Target, the DUF2783 domain-containing protein from Tardibacter chloracetimidivorans: MEVQMPKALTEDERHILKRLNGDVSTSDLVQMLFDLAGHLERDGQLACAKLASVAAMRLERQETSIH

Starting antibody Fv, numbered sequentially along each chain: VH: QVQLQESGPGLVKPSETLSLTCAVSGYSINDEYVNGWIRQPPGKGLEWIGSILSRRKTTYNPSLKSRVTISVDTSKNQFSLKLSSVTAADTAVYYCAGSHFLEDTFDNWGQGTLVTVSS VL: QSVLTQPPSVSAAPGQKVTISCSGSSSNIGKYPVSWYQQLPGTAPKRLIYDNKPSSSGIPDRFSGSKSGTSATLGITGLQTGDEADYYCGTRDISGPIVFGGGTKLEIK

The two are predicted to dock like this:
């Protein structure tokens, strides 16, 4: 039986996190949430992946309904 | 009642781009639905081409990924397929399909449209 | 080549029962709900079964689905000549794609 150790951040993950500390457009944030959902799904966290997708879709819909 | 309907040219020349559109009624493609394309060569099985969640999150069949683009026009409630550099192997019935994104496979299918790739 | 494995054909007489198998892996059938599609000659596929339940209220109760481990089964009882069709299993794979079986032709003799 193998105990899972905390996962170190990849270079791509570090880059995304550094960008969040700066100016992030709503469109960029939507894309980051969809990318997170893909990562969560590949990691086997299916419910969390669907939640991230819902957040992305609703944020996107909110942006396009502003007049 | 949900309906999907494919449209586009039924004949495409080799090396050109196959382009199809699916008109959706009965749901908004912007309302947490997954839409996609499946094809079936004559006398053969089903092959998933790709899907789009909402209007930007795409997933493609790895064997086709370099040649495929799926896009959405939310104002028309339509989504489209472009498949570049076609050959005779791309001759198939093309189906558009959709489902709520919480389901992992398609519930609603169009009637299909035959696209023949021929000189 | 299909990712999911189905027998190429099965046959039975009217009124009998048949099962159609679908074999996959831990990355697909082992993780995601399985769907079964009926394709009558010259028509689009119709989803009969999703997650081992009728896909809609109009699906006859003689169609049933089950799953164990990395395998799924479509059961059809009370076979009618109108059931003669191709049947496909389908599911999602953890890598992202939707994957199908190669299809099973049901012949009613």
């Amino acid at each position: 039986m193998e105990v899972q150790m905390p996962k170190a951040l990849t270079e791509d993950e570090r880059h995304i996190l550094k960008r969040l500390n700066g100016d992030v457009s709503t469109s960029d944030l939507v894309q980051m949430l969809f990318d997170l959902a893909g990562h969560l799904e590949r990691d086997g966290q299916l419910a969390c992946a669907k939640l991230a997708s819902v957040a992305a879709m609703r944020l996107e819909r909110q942006e396009t309904s502003i007049h | 009642q949900v309906q999907l309907q494919e449209s586009g040219p039924g004949l495409v020349k080799p090396s050109e781009t196959l382009s199809l559109t699916c008109a959706v009624s009965g749901y908004s493609i912007n309302d947490e639905y997954v839409n996609g394309w499946i094809r079936q060569p004559p006398g053969k099985g089903l092959e998933w081409i790709g899907s789009i969640l909402s209007r930007r999150k795409t997933t493609y069949n790895p064997s086709l990924k370099s040649r495929v683009t799926i896009s959405v026009d939310t104002s028309k409630n339509q989504f489209s397929l472009k498949l570049s550099s076609v050959t005779a192997a791309d001759t198939a019935v093309y189906y558009c399909a959709g489902s709520h994104f919480l389901e992992d496979t398609f519930d609603n299918w169009g009637q299909g449209t035959l696209v023949t790739v021929s000189s | 080549q299909s990712v999911l494995t189905q027998p190429p054909s099965v046959s039975a007489a009217p009124g009998q029962k048949v099962t159609i198998s679908c074999s996959g892996s831990s990355s697909n059938i082992g993780k995601y709900p399985v769907s079964w599609y009926q394709q009558l000659p010259g028509t689009a596929p119709k989803r009969l079964i999703y997650d081992n339940k009728p896909s809609s209220s109009g699906i006859p109760d003689r169609f049933s689905g089950s799953k164990s481990g990395t395998s799924a089964t479509l059961g059809i009882t009370g076979l009618q000549t109108g059931d003669e069709a191709d049947y496909y299993c389908g599911t999602r794979d953890i890598s992202g794609p939707i994957v199908f079986g190669g299809g099973t032709k049901l012949e009613i003799k």

All structures and binding outcomes here are predicted, not measured.

## Design 1

Does VH L53R/F101Y/L102Y make the Fv bind better?

Prediction: No, it binds worse. In the parent, the starting Fv, VH L53 packs against target F34 and M57, VH F101 against target K50, V54 and M57, and VH L102 against target K50. The variant has no reliable pose. Charge and hydroxyls may suit this largely nonpolar surface poorly.

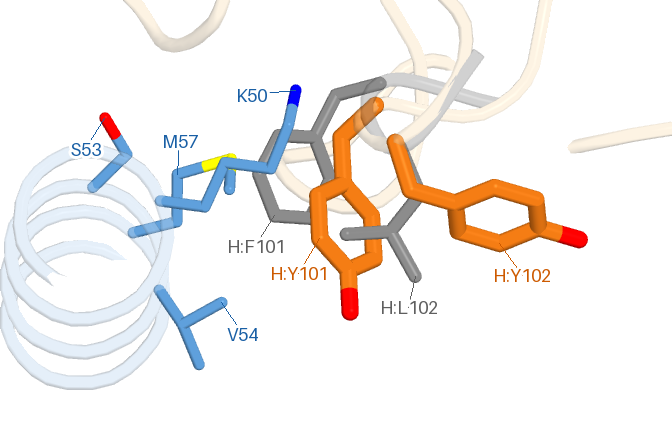
VH F101Y/L102Y overlaid on the parent's pose near target K50, V54 and M57, with old side chains gray, new ones orange and target residues blue. These views use one predicted model apiece and draw its polar contacts as dashes; the discussion ignores those that don't recur across predictions.

## Design 2

VH E32G/R55N/D104E: keep or toss?

Prediction: Toss; binding worsens. The parent's VH E32 forms salt bridges with target R58 and R61, VH R55 with target E60, and VH D104 with target K50. Two of these charges vanish and the third gains a longer reach, perhaps explaining why placement becomes uncertain.

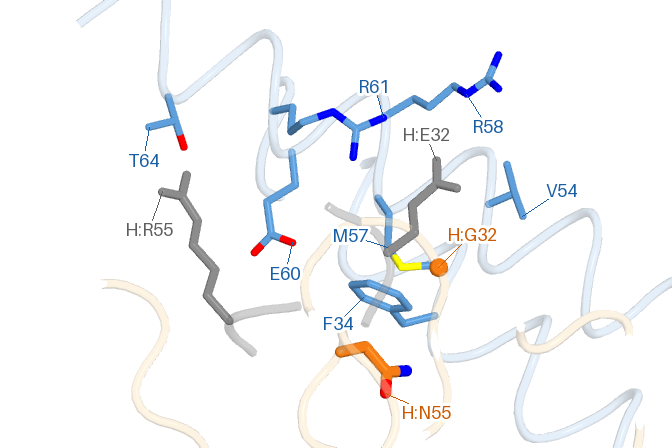
VH E32G/R55N near target R58, E60 and R61.

## Design 3

Does VH D31S/R55L/F101L/D104A disrupt association with the target?

Prediction: Yes, association is disrupted. VH D31 only grazes target R61, but the other swaps remove salt bridges to target E60 and K50 and shrink a packing side chain. No dependable pose emerges, and no single swap can be blamed.

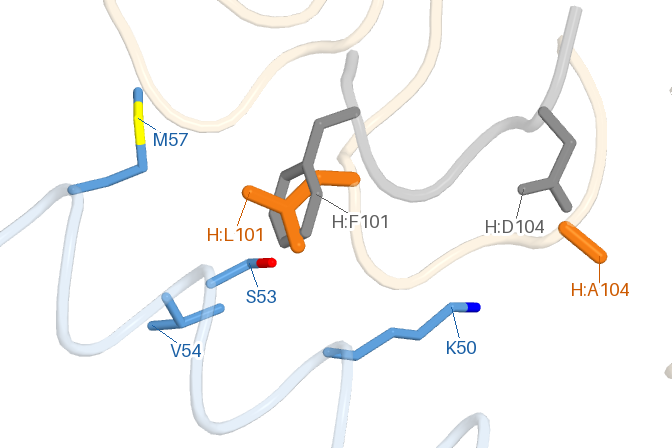
VH F101L/D104A near target K50, V54 and M57.

## Design 4

Does VH R55K/F101W/D104N improve, impair or maintain binding?

Prediction: It likely impairs binding. Lysine retains the charge facing target E60, but asparagine cannot form a salt bridge with target K50, and tryptophan may crowd target V54 and M57. The arrangement is unresolved.

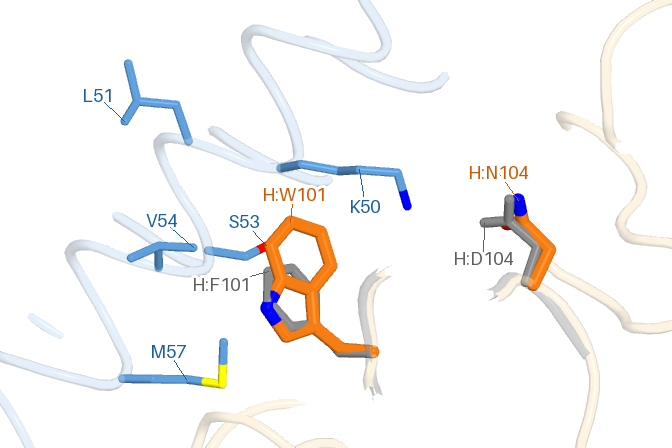
VH F101W/D104N overlaid on the parent's pose near target K50, V54 and M57.

## Design 5

Up, down or flat: how does VH L53W affect binding?

Prediction: Down. This swap alone leaves the Fv without a convincing pose. The space leucine fills against target F34 and M57 may be too tight for tryptophan.

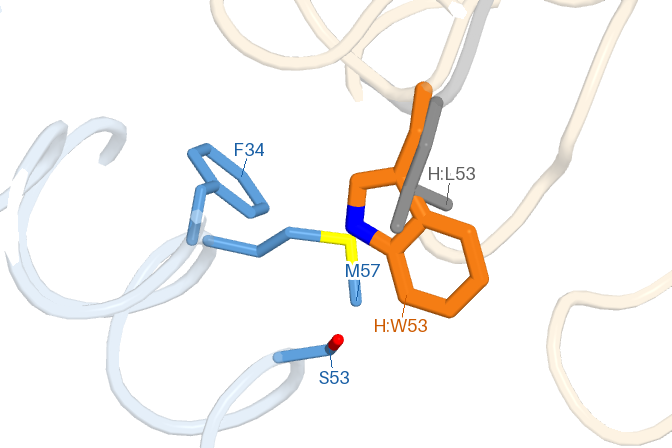
VH L53W overlaid on the parent's pose near target F34 and M57.

## Design 6

Does VH R55K/D104T strengthen binding?

Prediction: No, it weakens. With the positive charge facing target E60 preserved, losing the salt bridge to target K50 is a plausible cause, though there is no trustworthy pose to confirm it.

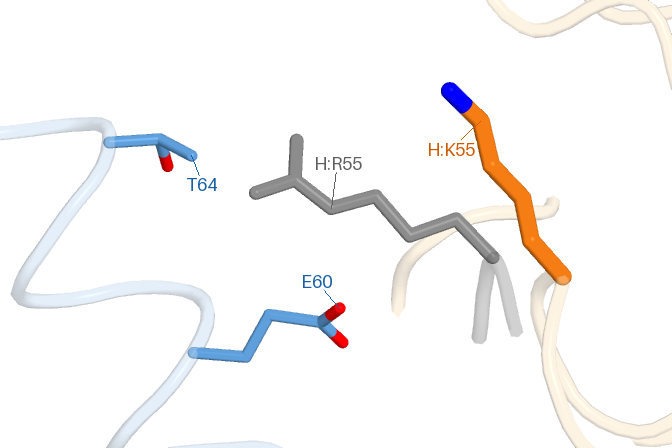
VH R55K near target E60 and T64.

## Design 7

VH R56K/K57N/L102K: keep or toss?

Prediction: Toss; binding suffers. The parent's VH R56 reaches target S27, V30, F34 and E60, and VH K57 rests on target F34. The variant's placement is unclear. Besides disturbing these contacts, it may suffer repulsion between VH K102 and target K50.

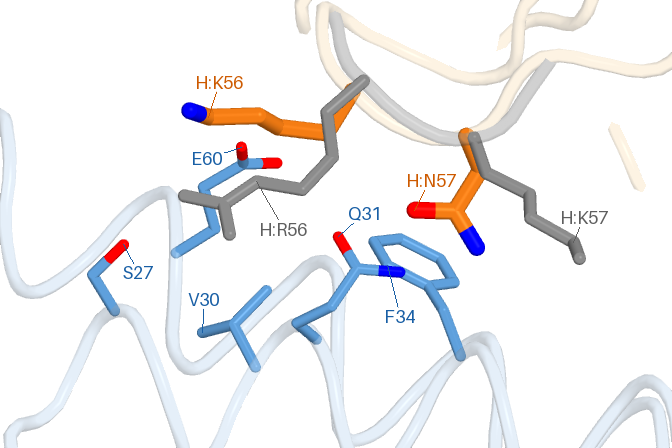
VH R56K/K57N overlaid on the parent's pose near target S27, F34 and E60.

## Design 8

Does VH S54L/R55Y/F101Y with VL R92Y disrupt association?

Prediction: Yes, it does. VH S54's side-chain hydrogen bond and VH R55's salt bridge, both to target E60, become impossible, as does VL R92's salt bridge to target E41. These combined losses may be why no clear pose forms.

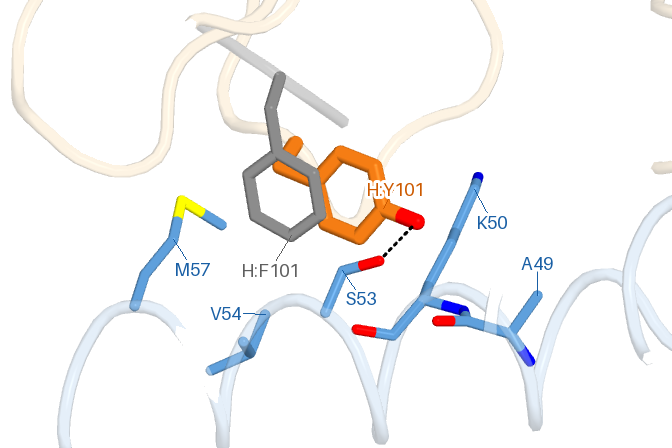
VH F101Y near target K50, V54 and M57.

## Design 9

Is VH R56T likely to improve, impair or maintain binding?

Prediction: It likely maintains binding, and the parent stays. Threonine gives up arginine's contacts with target S27, V30 and F34, and replaces its salt bridge to target E60 with a hydrogen bond. A small hydroxyl side chain apparently suffices.

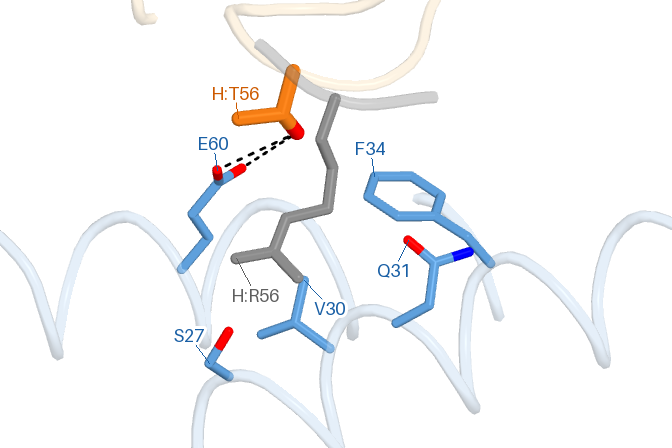
VH R56T near target S27, F34 and E60.

## Design 10

Up, down or flat for VH E32Y/R56A/D104P with VL Y32L?

Prediction: Down. The swaps remove charges pairing with target R58, R61, E60 and K50, plus VL Y32's hydrogen bond to target E41. Proline may also distort CDR-H3. The Fv finds no settled position.

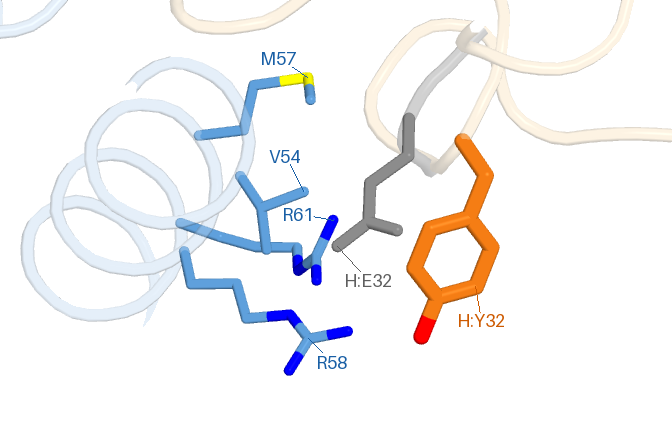
VH E32Y overlaid on the parent's pose near target M57, R58 and R61.

## Design 11

Does VH K57R/F101I with VL K31N make the Fv bind better?

Prediction: Yes, binding goes up, and this becomes the parent. VH I101 keeps the packing on target M57, loses that on target K50 and V54, and makes a backbone hydrogen bond to target K50. VH E32 now packs against target V54 and R58, suggesting that the smaller isoleucine lets the loops reseat. VH R57 still rests on target F34, and VL N31 still only brushes target L46. The three swaps share the credit.

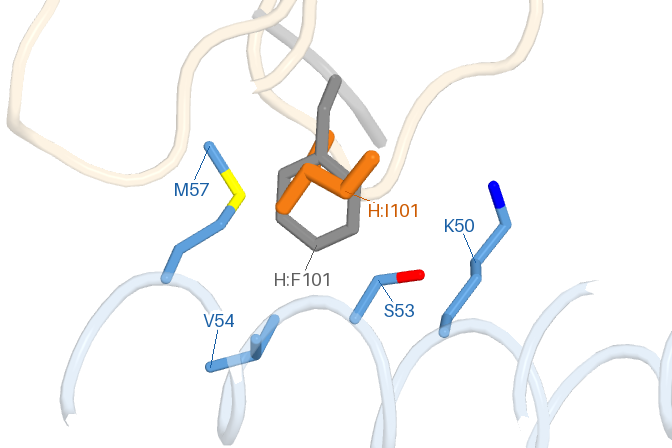
VH F101I near target K50, V54 and M57.

## Design 12

VH N30Y/R57Y/D104A: keep or toss?

Prediction: Toss; binding worsens sharply. In the parent, VH N30 packs against target R61 and hydrogen-bonds to it through the backbone. Rings there and beside target F34 may fit badly, while alanine forfeits the salt bridge to target K50. The pose is indeterminate.

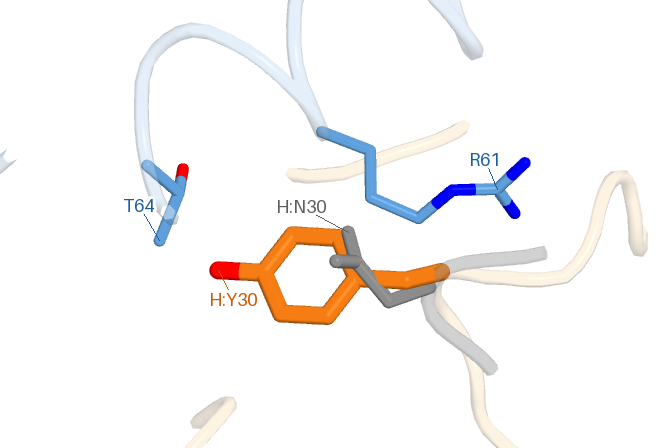
VH N30Y near target R61 and T64.

## Design 13

Does VH N30Y/R57F with VL R92N disrupt association?

Prediction: Yes, severely, leaving no credible pose. VL N92 cannot keep the salt bridge to target E41. Designs 12 and 13 both put rings at VH 30 and 57, casting suspicion on those swaps without isolating either.

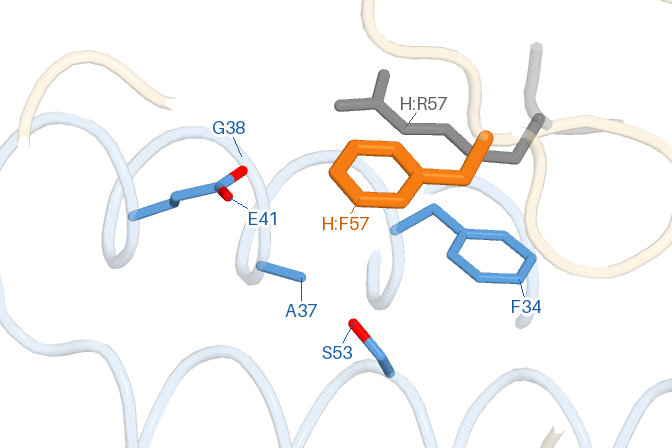
VH R57F near target F34 and E41.

## Design 14

Does VH R56S improve, impair or maintain binding?

Prediction: It likely improves binding, giving a new parent. Arginine's salt bridges to target E60 and E63 and its contacts with target S27, V30 and F34 give way to serine's hydrogen bonds with target Q31 and E60. VH R57 also gains a hydrogen bond to target Q31. Serine may leave room for this compact polar network. Threonine, tried in an earlier parent, bonded only to target E60.

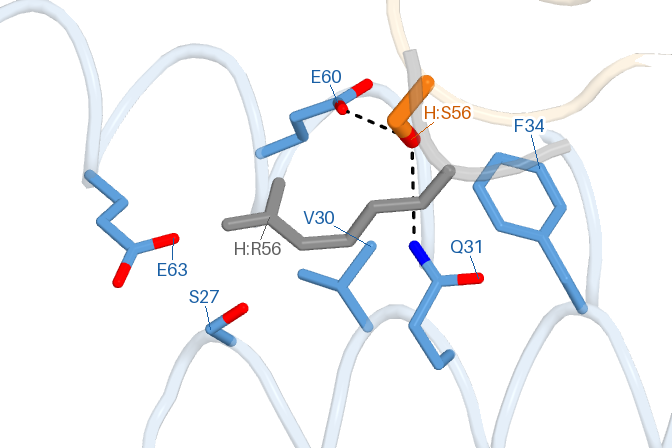
VH R56S near target Q31, E60 and E63.

## Design 15

Up, down or flat for VH R55I with VL Y32F?

Prediction: Up, and both swaps carry forward. VH I55 still packs on target E60, but the salt bridge and the contacts with target T64 go. VL F32 keeps target L46 while losing its hydrogen bond and packing with target E41. VH S54 also loses its hydrogen bond to target E60. These losses do not explain the gain.

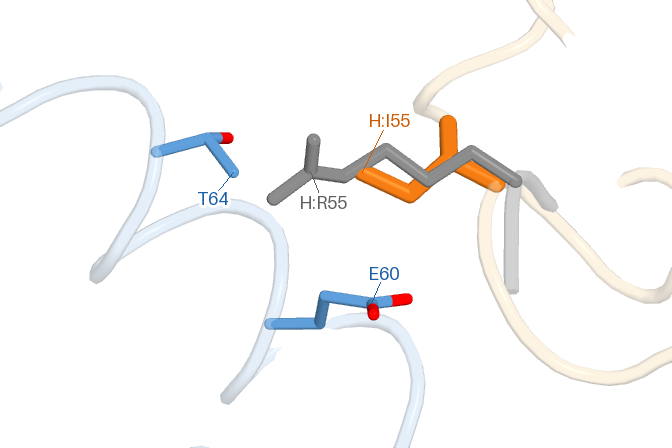
VH R55I near target E60 and T64.

## Design 16

Does VH L53F with VL S95D make the Fv bind better?

Prediction: No, it binds far worse. VL D95 adds a salt bridge to target R42 where serine had no steady contact, and VH F53 still packs against target F34 and M57. However, VH S56 loses both hydrogen bonds, and VH S54 trades packing on target M57 for a hydrogen bond to target E60. The ring may displace CDR-H2, consistent with the L53W result.

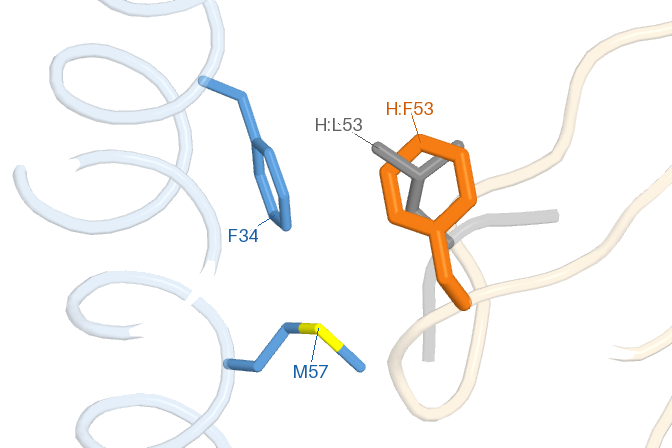
VH L53F near target F34 and M57.

## Design 17

VH S54N with VL P33G/R92K/S95D: keep or toss?

Prediction: Keep all four; binding improves. VH N54 retains packing on target M57 and adds a hydrogen bond to target E60. VL K92 preserves the salt bridge to target E41, though it lies near the like-charged target K50. VL D95 pairs with target R42 and makes a backbone hydrogen bond to target E41, despite their shared charge. VL 33 has no steady contact before or after. No swap is isolated, but S95D's presence here points to L53F as the likelier problem in Design 16.

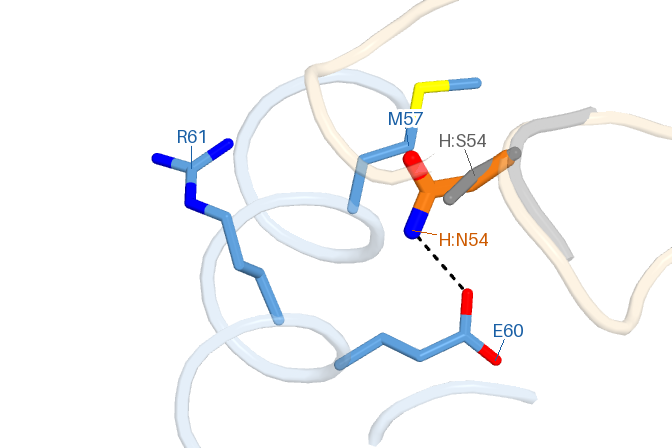
VH S54N near target M57, E60 and R61.

## What this target wants

Design 17 is the best overall, with a confidently modelled interface and far better predicted binding than the start: VH: QVQLQESGPGLVKPSETLSLTCAVSGYSINDEYVNGWIRQPPGKGLEWIGSILNISRTTYNPSLKSRVTISVDTSKNQFSLKLSSVTAADTAVYYCAGSHILEDTFDNWGQGTLVTVSS VL: QSVLTQPPSVSAAPGQKVTISCSGSSSNIGNFGVSWYQQLPGTAPKRLIYDNKPSSSGIPDRFSGSKSGTSATLGITGLQTGDEADYYCGTKDIDGPIVFGGGTKLEIK

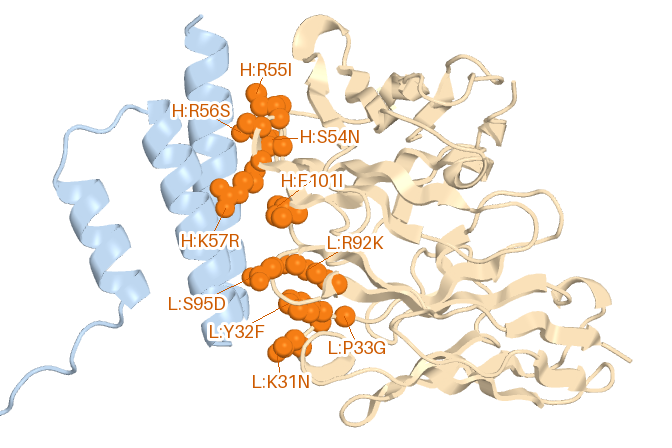
The final complex, with the target pale blue, the Fv pale orange and side chains that differ from the start as orange spheres.

The predictions favor moderate-sized aliphatic side chains against the helical surface around target F34 and M57: leucine at VH 53 and, with less direct evidence, isoleucine at VH 101.

Around that patch, they favor complementary charges. VH D31 and E32 meet target R61, with VH E32 also reaching target R58. VH D104 pairs with target K50, VH R57 with target D35, VL K92 with target E41, and VL D95 with target R42.

Near target Q31 and E60, they favor short hydrogen-bonding side chains, most clearly serine at VH 56, alongside asparagine at VH 54. VH 55 and VL 32 can be nonpolar, with isoleucine on target E60 and phenylalanine on target L46.

Above all, the predictions discourage large side chains at VH 53. Rings at VH 30 and 57 and replacements for VH E32 or D104 also look risky, although those swaps were only tried in combination.